# Reading a minibinder's interface with RecX

The target was the regulatory protein RecX from Alcaligenaceae: MAGSTDDDFEQLAPDAADGQRRGFSRTGPSLKARAIGYLSRREHSRAELQRKLAPHTNPDDPDELTRVLDELEREKWQSNQRFAQSLVHRRAPKKGAAVVVQELRRHGVADDDVAAIHDQLRATEYDRAKAVWLRKFGAPPADSKEYARQMRFLASRGFSPAILRQILGDLDDFLE

The starting design was a 63-residue minibinder: MSTNQKLLEKVKTLMEKAQRIVDYFKERGLTEMAKESERNYKEYEAVKAELERAIAEEEAAAQ

The predicted pose of the binder on its target:
Amino acid sequence: MAGSTDDDFEQLAPDAADGQRRGFSRTGPSLKARAIGYLSRREHSRAELQRKLAPHTNPDDPDELTRVLDELEREKWQSNQRFAQSLVHRRAPKKGAAVVVQELRRHGVADDDVAAIHDQLRATEYDRAKAVWLRKFGAPPADSKEYARQMRFLASRGFSPAILRQILGDLDDFLE
Amino acid sequence: MSTNQKLLEKVKTLMEKAQRIVDYFKERGLTEMAKESERNYKEYEAVKAELERAIAEEEAAAQ
């Protein structure tokens, strides 16, 4: 069968449910073609591509995945640095620095790149948290119950406690 | 650099990526896989033309 493209959208979805070798096909797109399909939608980390491509590996060629990932990086199709910039752009408007940094580390972004991004995120965290607060609430808490509600929301996004106190004030100001 | 100039550079980068993807798939006979990037390229081309026009208007207004 020469028809390989009709199933690519389904095979581009996360493959956790398809951890079996059911995805391998001699007539389907090569690992590289599949990876470029993923990369056409957004940047991916090397680790992310490794997970998505693993079900499609040829069992007769155990080194194929490593070779393809190395080739994608060498030819600049894939870059952890570009992935990191893309992830920050998507996450930082909604998440605190600690959450974004932990996600970058999970993807294997180099320590020096993570450290530089962390510094940049810390420098902007108040403005980002304030924007999130304005969009979600828009008004200071009127009492301790609302204070706790607003605090829980912002803390769940990973913004640092010092930033949250700058935005909401201290709980003591609402207790009598 | 103006906001329109910054956006123009980003659009040019997106067009280069889309073209590279289209070329890769077409060279290998995978024309269906190229279609989304072909659409993206055309959309970016239109945005590029609008940004170039806006930048020219800004420059004309500034003498």

The site was a largely helical surface where the target's Ala33, Ile36 and Trp77 formed a nonpolar patch, bordered by Pro29 and charged residues such as Arg41. The binder's first helix lay across the patch, with its second helix at the edge. Every structure and outcome here was computed, and none was measured.

Each trial was compared with the best design so far, which I call the reference.

## 1. Lys17→Ile

Lys17, in the binder's first helix, hydrogen-bonded to the backbone of target Leu39. The prediction was that Lys17→Ile might render the binder far less potent than the reference. No reliable pose emerged, perhaps because isoleucine could not supply that polar anchor.

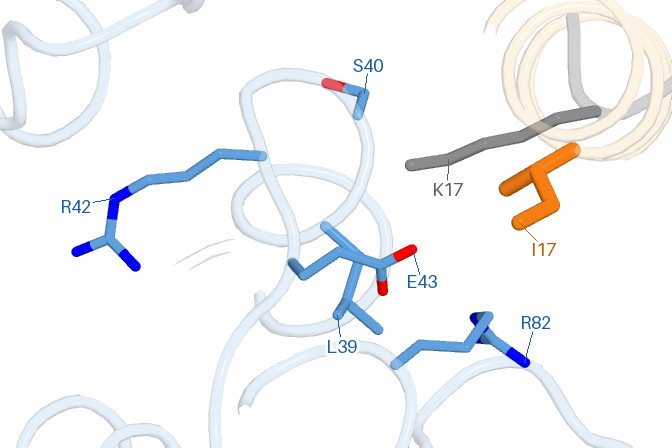
Lys17→Ile is shown near target Leu39, Glu43 and Arg82, with the old side chain gray, the new one orange and target residues blue. These views use one predicted model apiece and draw its polar contacts as dashes; a bond that most other predictions lack is treated as absent in the text.

## 2. Tyr44→His

Tyr44, in the second helix, had no lasting contact with the target. When Tyr44→His was examined, the result was a predicted gain in binding, and it became the reference. Histidine found no steady partner either, but binder Lys17 traded its backbone hydrogen bond for a salt bridge with target Glu43, so the benefit may have been indirect.

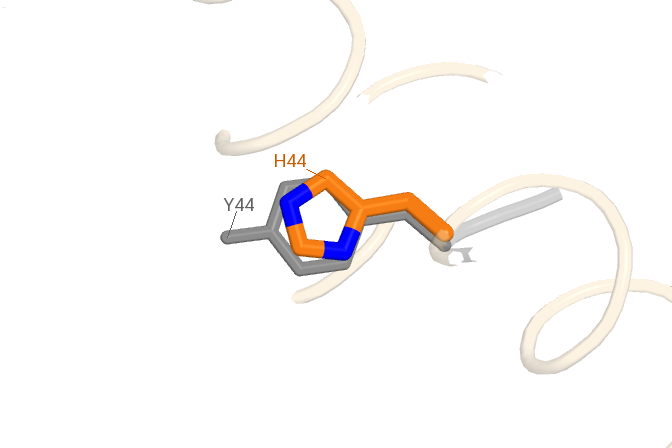
Tyr44→His is shown with no target residue close enough to draw.

## 3. Met33→Tyr

Met33, in the second helix, rested against target Pro29. My guess from the modelling was that Met33→Tyr greatly weakened binding. The variant could not be placed with confidence, possibly because a rigid ring fitted this edge poorly.

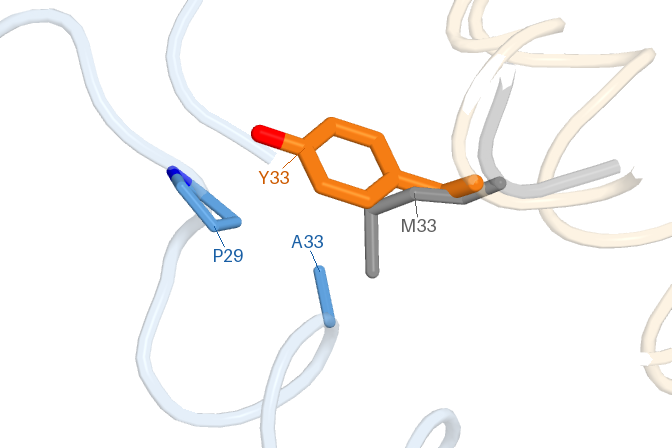
Met33→Tyr is shown beside target Pro29 and Ala33.

## 4. Val47→Glu

Val47, also in the second helix, had no steady target partner. Computed against the reference, Val47→Glu came out positive for binding and was carried forward with His44. Glutamate made no lasting contact, though binder Lys17 regained its bond to target Leu39. Negative charge may have suited this arginine-rich surface.

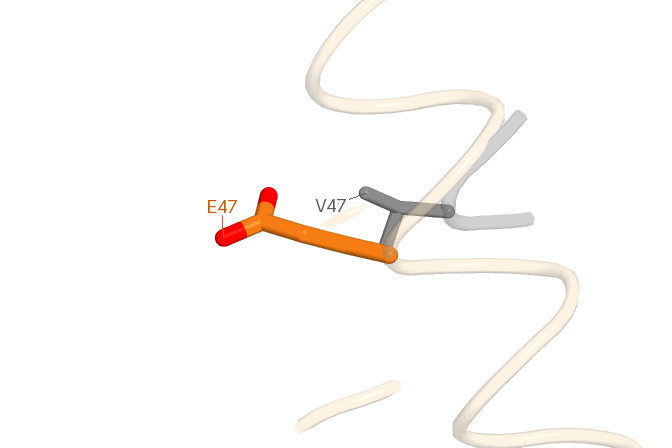
Val47→Glu is shown with no target residue within drawing range.

## 5. Lys17→Ile

Binder Lys17 now held both the Leu39 backbone and Glu43 on the target. On this reference, Lys17→Ile weakened predicted binding. The pose shifted, isoleucine leaned on target Arg82, and binder Tyr24 left target Lys32. Nonpolar packing apparently could not replace lysine's polar links.

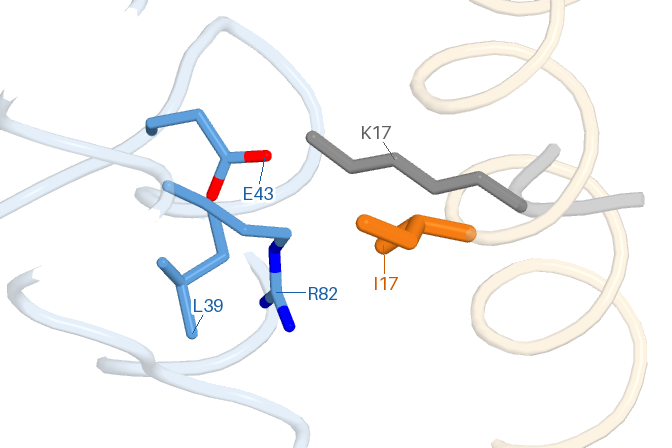
Lys17→Ile is shown with target Leu39, Glu43 and Arg82.

## 6. Tyr24→Ala

Tyr24, in the first helix, lay against target Lys32, Ala33, Ile36 and Trp77. Checked in silico, Tyr24→Ala looked like a major downgrade. No dependable pose remained, probably because a methyl group could not cover the patch as the ring had.

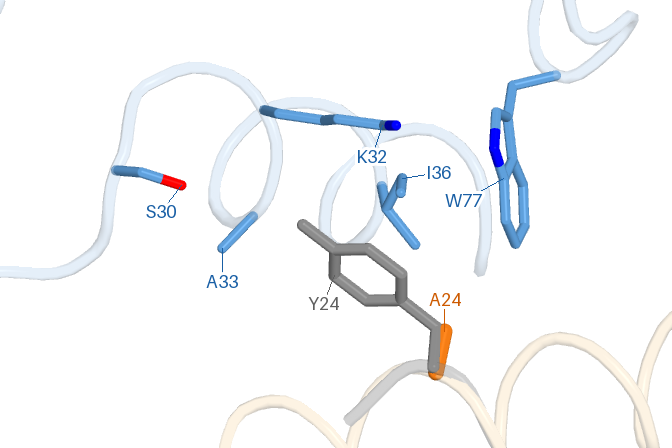
Tyr24→Ala is laid onto the earlier design's pose, beside target Lys32, Ala33, Ile36 and Trp77.

## 7. Ile21→His

One turn away, binder Ile21 nestled against target Ile36 and Ser40. Modelling suggested that Ile21→His might leave the binder far less potent. It adopted a different pose, with histidine touching target Leu171 and hydrogen-bonding to Asp172. The original patch likely had little tolerance for a polar ring here.

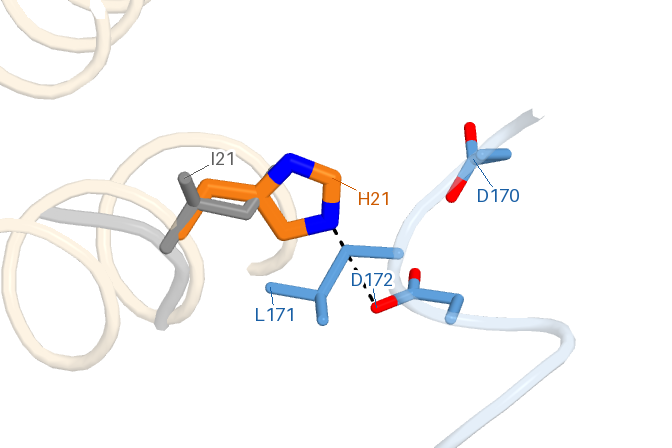
Ile21→His is shown near target Asp170, Leu171 and Asp172, with the old binder laid onto the new pose.

## 8. Met33→Asp

Binder Met33 still sat against target Pro29. For Met33→Asp, the computed result was a large loss of binding. Aspartate made no steady contact, and binder Phe25 lost target Ala33. A short, charged side chain probably could not fill methionine's place.

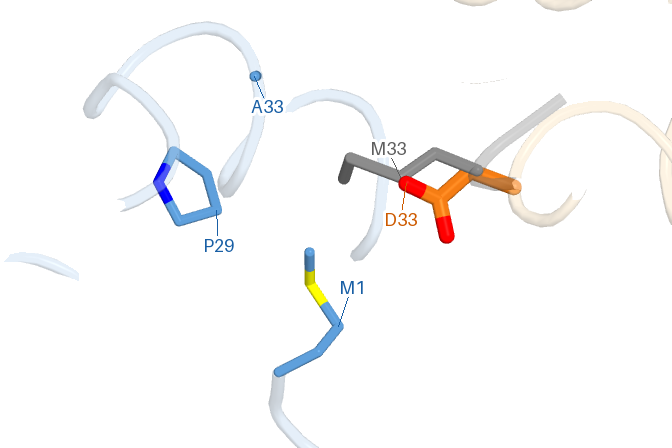
Met33→Asp is shown with target Met1, Pro29 and Ala33.

## 9. Phe25→Val

Phe25, in the first helix, covered target Ala33, Ile36 and Gly37. My reading of the prediction was that Phe25→Val sharply weakened binding. No convincing pose was found. Alanine and glycine leave room on a helix for a large ring, and valine was presumably too small to fill it.

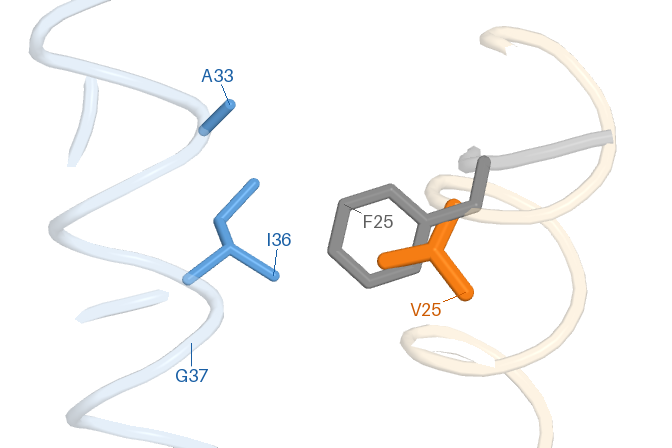
Phe25→Val is shown against target Ala33, Ile36 and Gly37.

## 10. Met33→Glu

Met33→Glu again altered the binder's contact with target Pro29. Computed against the reference, the outcome was negative for binding. Glutamate did not hold that contact, although its greater length may explain why it cost less than aspartate.

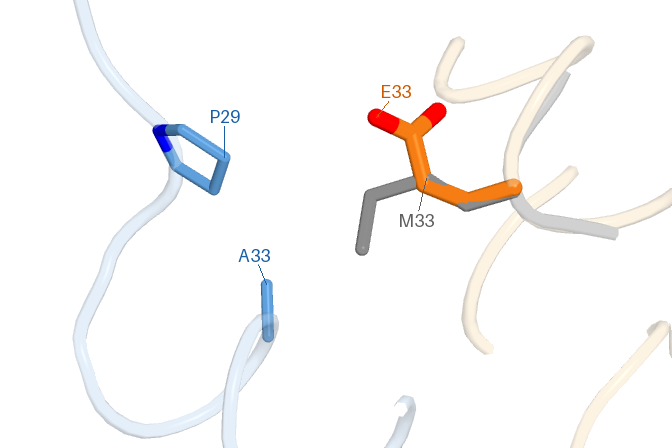
Met33→Glu is shown near target Pro29 and Ala33.

## 11. Met33→Phe

Met33→Phe put a nonpolar ring where the binder's methionine had met target Pro29. It greatly weakened predicted binding. Phenylalanine still touched Pro29, so the contacts did not explain the loss. Taken with tyrosine, it suggested that shape and flexibility mattered here.

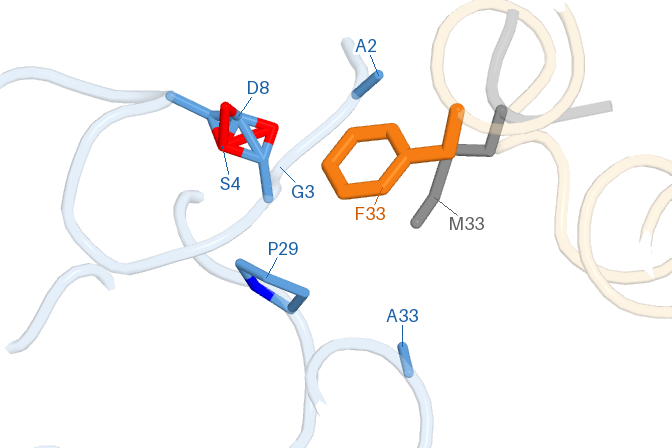
Met33→Phe is shown with target residues including Asp8, Pro29 and Ala33.

## 12. Lys10→Asp

Lys10, early in the first helix, had no stable target contact. Checked in silico, Lys10→Asp looked like a major upgrade, and it joined His44 and Glu47 in the reference.

The pose shifted, and aspartate lay against target His89 and hydrogen-bonded to it. Binder Lys6 and Leu7 also reached His89, while binder Thr3 met target Pro93. In exchange, binder Lys17 lost its bond to target Leu39, and binder Tyr24 left target Ala33. Reversing the charge plausibly let this end of the helix settle onto a basic stretch of RecX.

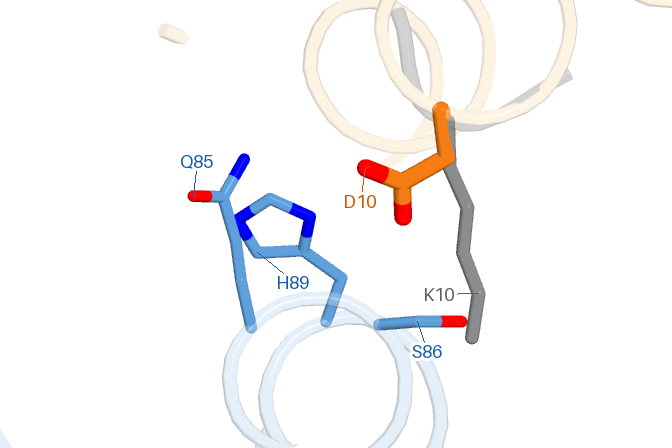
Lys10→Asp is shown near target Gln85, Ser86 and His89, with the old binder laid onto the new pose.

## 13. Met33→Glu

Binder Met33 now touched both Pro29 and Ala33 on the target. Met33→Glu was predicted to leave the binder about as potent as the reference, and was not kept. Glutamate only grazed Pro29. The same change had hurt earlier, so the added grip around target His89 may have made this edge less important.

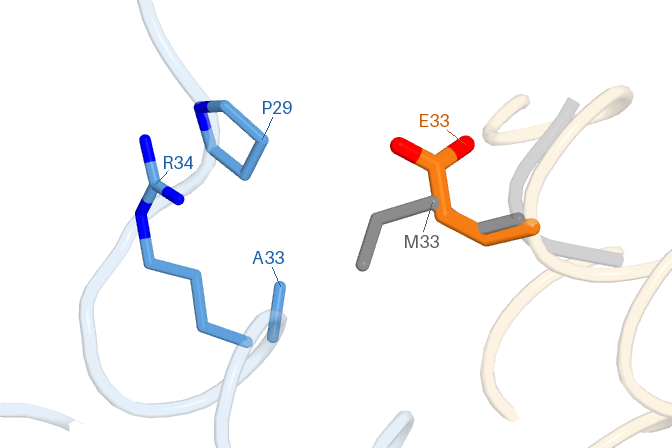
Met33→Glu is shown with target Pro29, Ala33 and Arg34.

## 14. Asn40→Ser

Asn40, in the second helix, hydrogen-bonded to target Ser40 and lay against it and Arg41. For Asn40→Ser, the computed result was rough parity, so asparagine stayed. The new serine lost Arg41 but kept the hydrogen bond, which may have been the part that mattered.

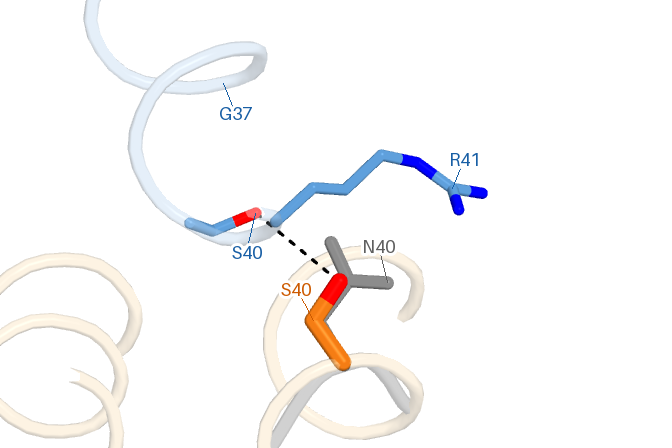
Asn40→Ser is shown beside target Gly37, Ser40 and Arg41.

## 15. Leu30→Ile

Leu30, in the binder's loop, only brushed target Ala33. My guess from the modelling was that Leu30→Ile left binding essentially unchanged, and leucine stayed. Isoleucine made the same glancing contact, though binder Tyr24 lost target Lys32. Such a peripheral position probably had little preference between similar side chains.

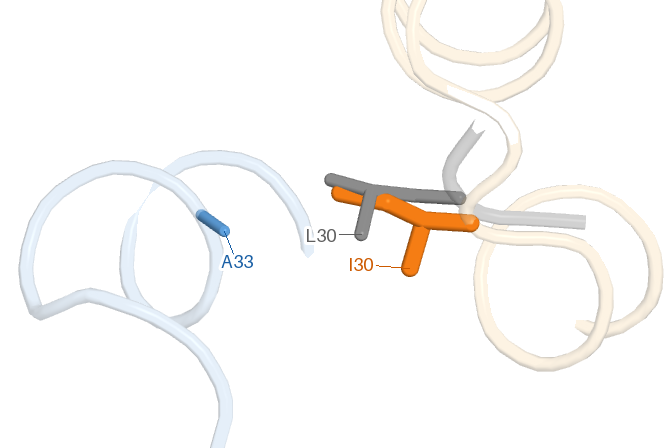
Leu30→Ile is shown next to target Ala33.

## 16. Leu14→Arg

Leu14, in the first helix, leaned on target Arg42. Computed against the reference, Leu14→Arg was strongly negative for binding. The new arginine found no steady partner, and the pose shifted. Binder Tyr24 regained target Ala33, but the start of the helix lost its packing against target His89 and Pro93. Repulsion from Arg42 was a likely cause.

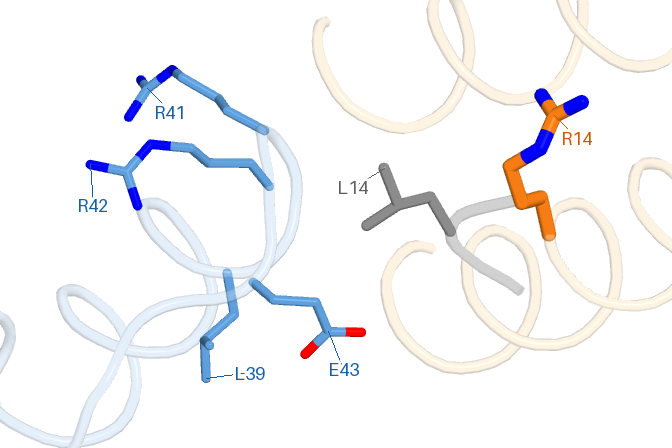
Leu14→Arg is shown with target Leu39, Arg41, Arg42 and Glu43.

## 17. Leu14→Met

Leu14→Met replaced the same binder leucine that rested on target Arg42. It left predicted binding about unchanged and was not carried forward. Methionine kept that contact and also reached target Ser40 and Glu43, suggesting that either nonpolar chain could lie along the arginine's hydrocarbon stem.

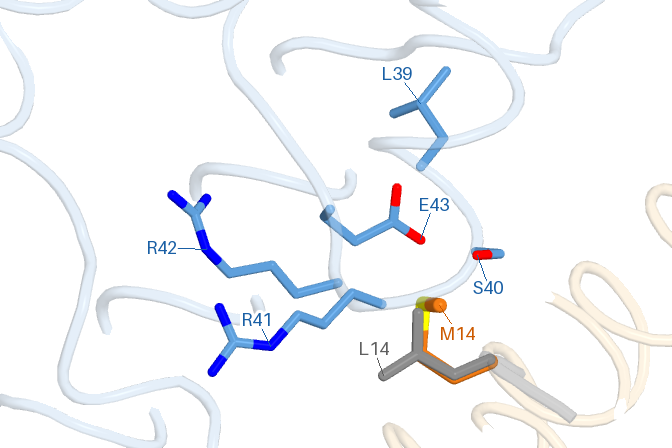
Leu14→Met is shown with target residues Leu39 through Glu43.

## 18. Asp10→His

Binder Asp10 touched target His89 and hydrogen-bonded to it. Checked in silico, Asp10→His looked like a severe downgrade. Histidine lay against target Gln85 and Ser86 instead, and binder Thr3, Lys6 and Leu7 lost target Pro93, His89 and Arg90, respectively. Contacts gained by binder Lys17 and Tyr24 did not compensate. Since lysine also fared poorly here, aspartate's small size or negative charge probably mattered.

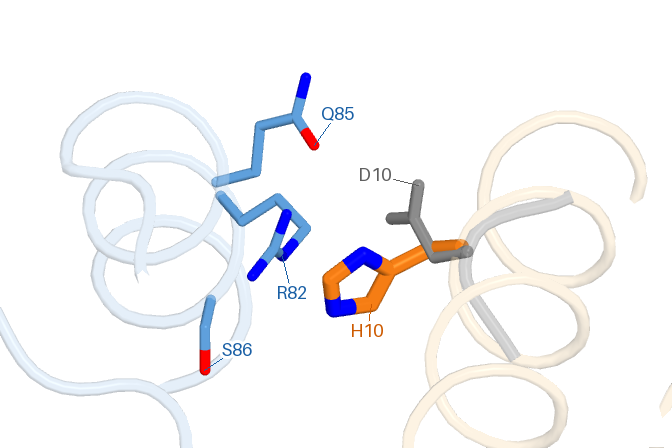
Asp10→His is shown near target Arg82, Gln85 and Ser86, with the old binder laid onto the new pose.

## The final design

The best design came from trial 12 and carried Lys10→Asp + Tyr44→His + Val47→Glu: MSTNQKLLEDVKTLMEKAQRIVDYFKERGLTEMAKESERNYKEHEAEKAELERAIAEEEAAAQ

It was predicted to bind far better than the start, with a confidently modelled interface. In this complex, binder His44 hydrogen-bonded to the backbone of target Ser40 and touched Arg41, while binder Glu47 formed a salt bridge with target Arg90. Neither had shown those contacts when first introduced.

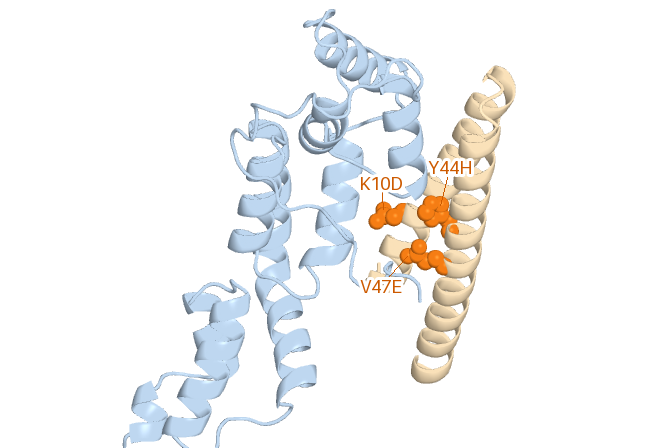
The final complex is shown with the target pale blue, the binder pale orange and the side chains that differ from the start as orange spheres.

## What RecX wants from a binder

The predictions favored a nonpolar core of binder Ile21, Tyr24 and Phe25 around target Ile36. Along the same helix, they favored Lys17 for polar links, leucine or methionine at 14 against target Arg42, and aspartate at 10 beside target His89. On the second helix, they favored His44, Glu47, a small hydrogen-bonding residue at 40 and flexible methionine at 33, where glutamate was tolerated only once Asp10 was present.

They argued against shrinking the core rings, or placing histidine at binder position 10 or 21, isoleucine at 17, or a ring or aspartate at 33. They also favored keeping positive charge away from binder positions 10 and 14, which faced a basic part of RecX.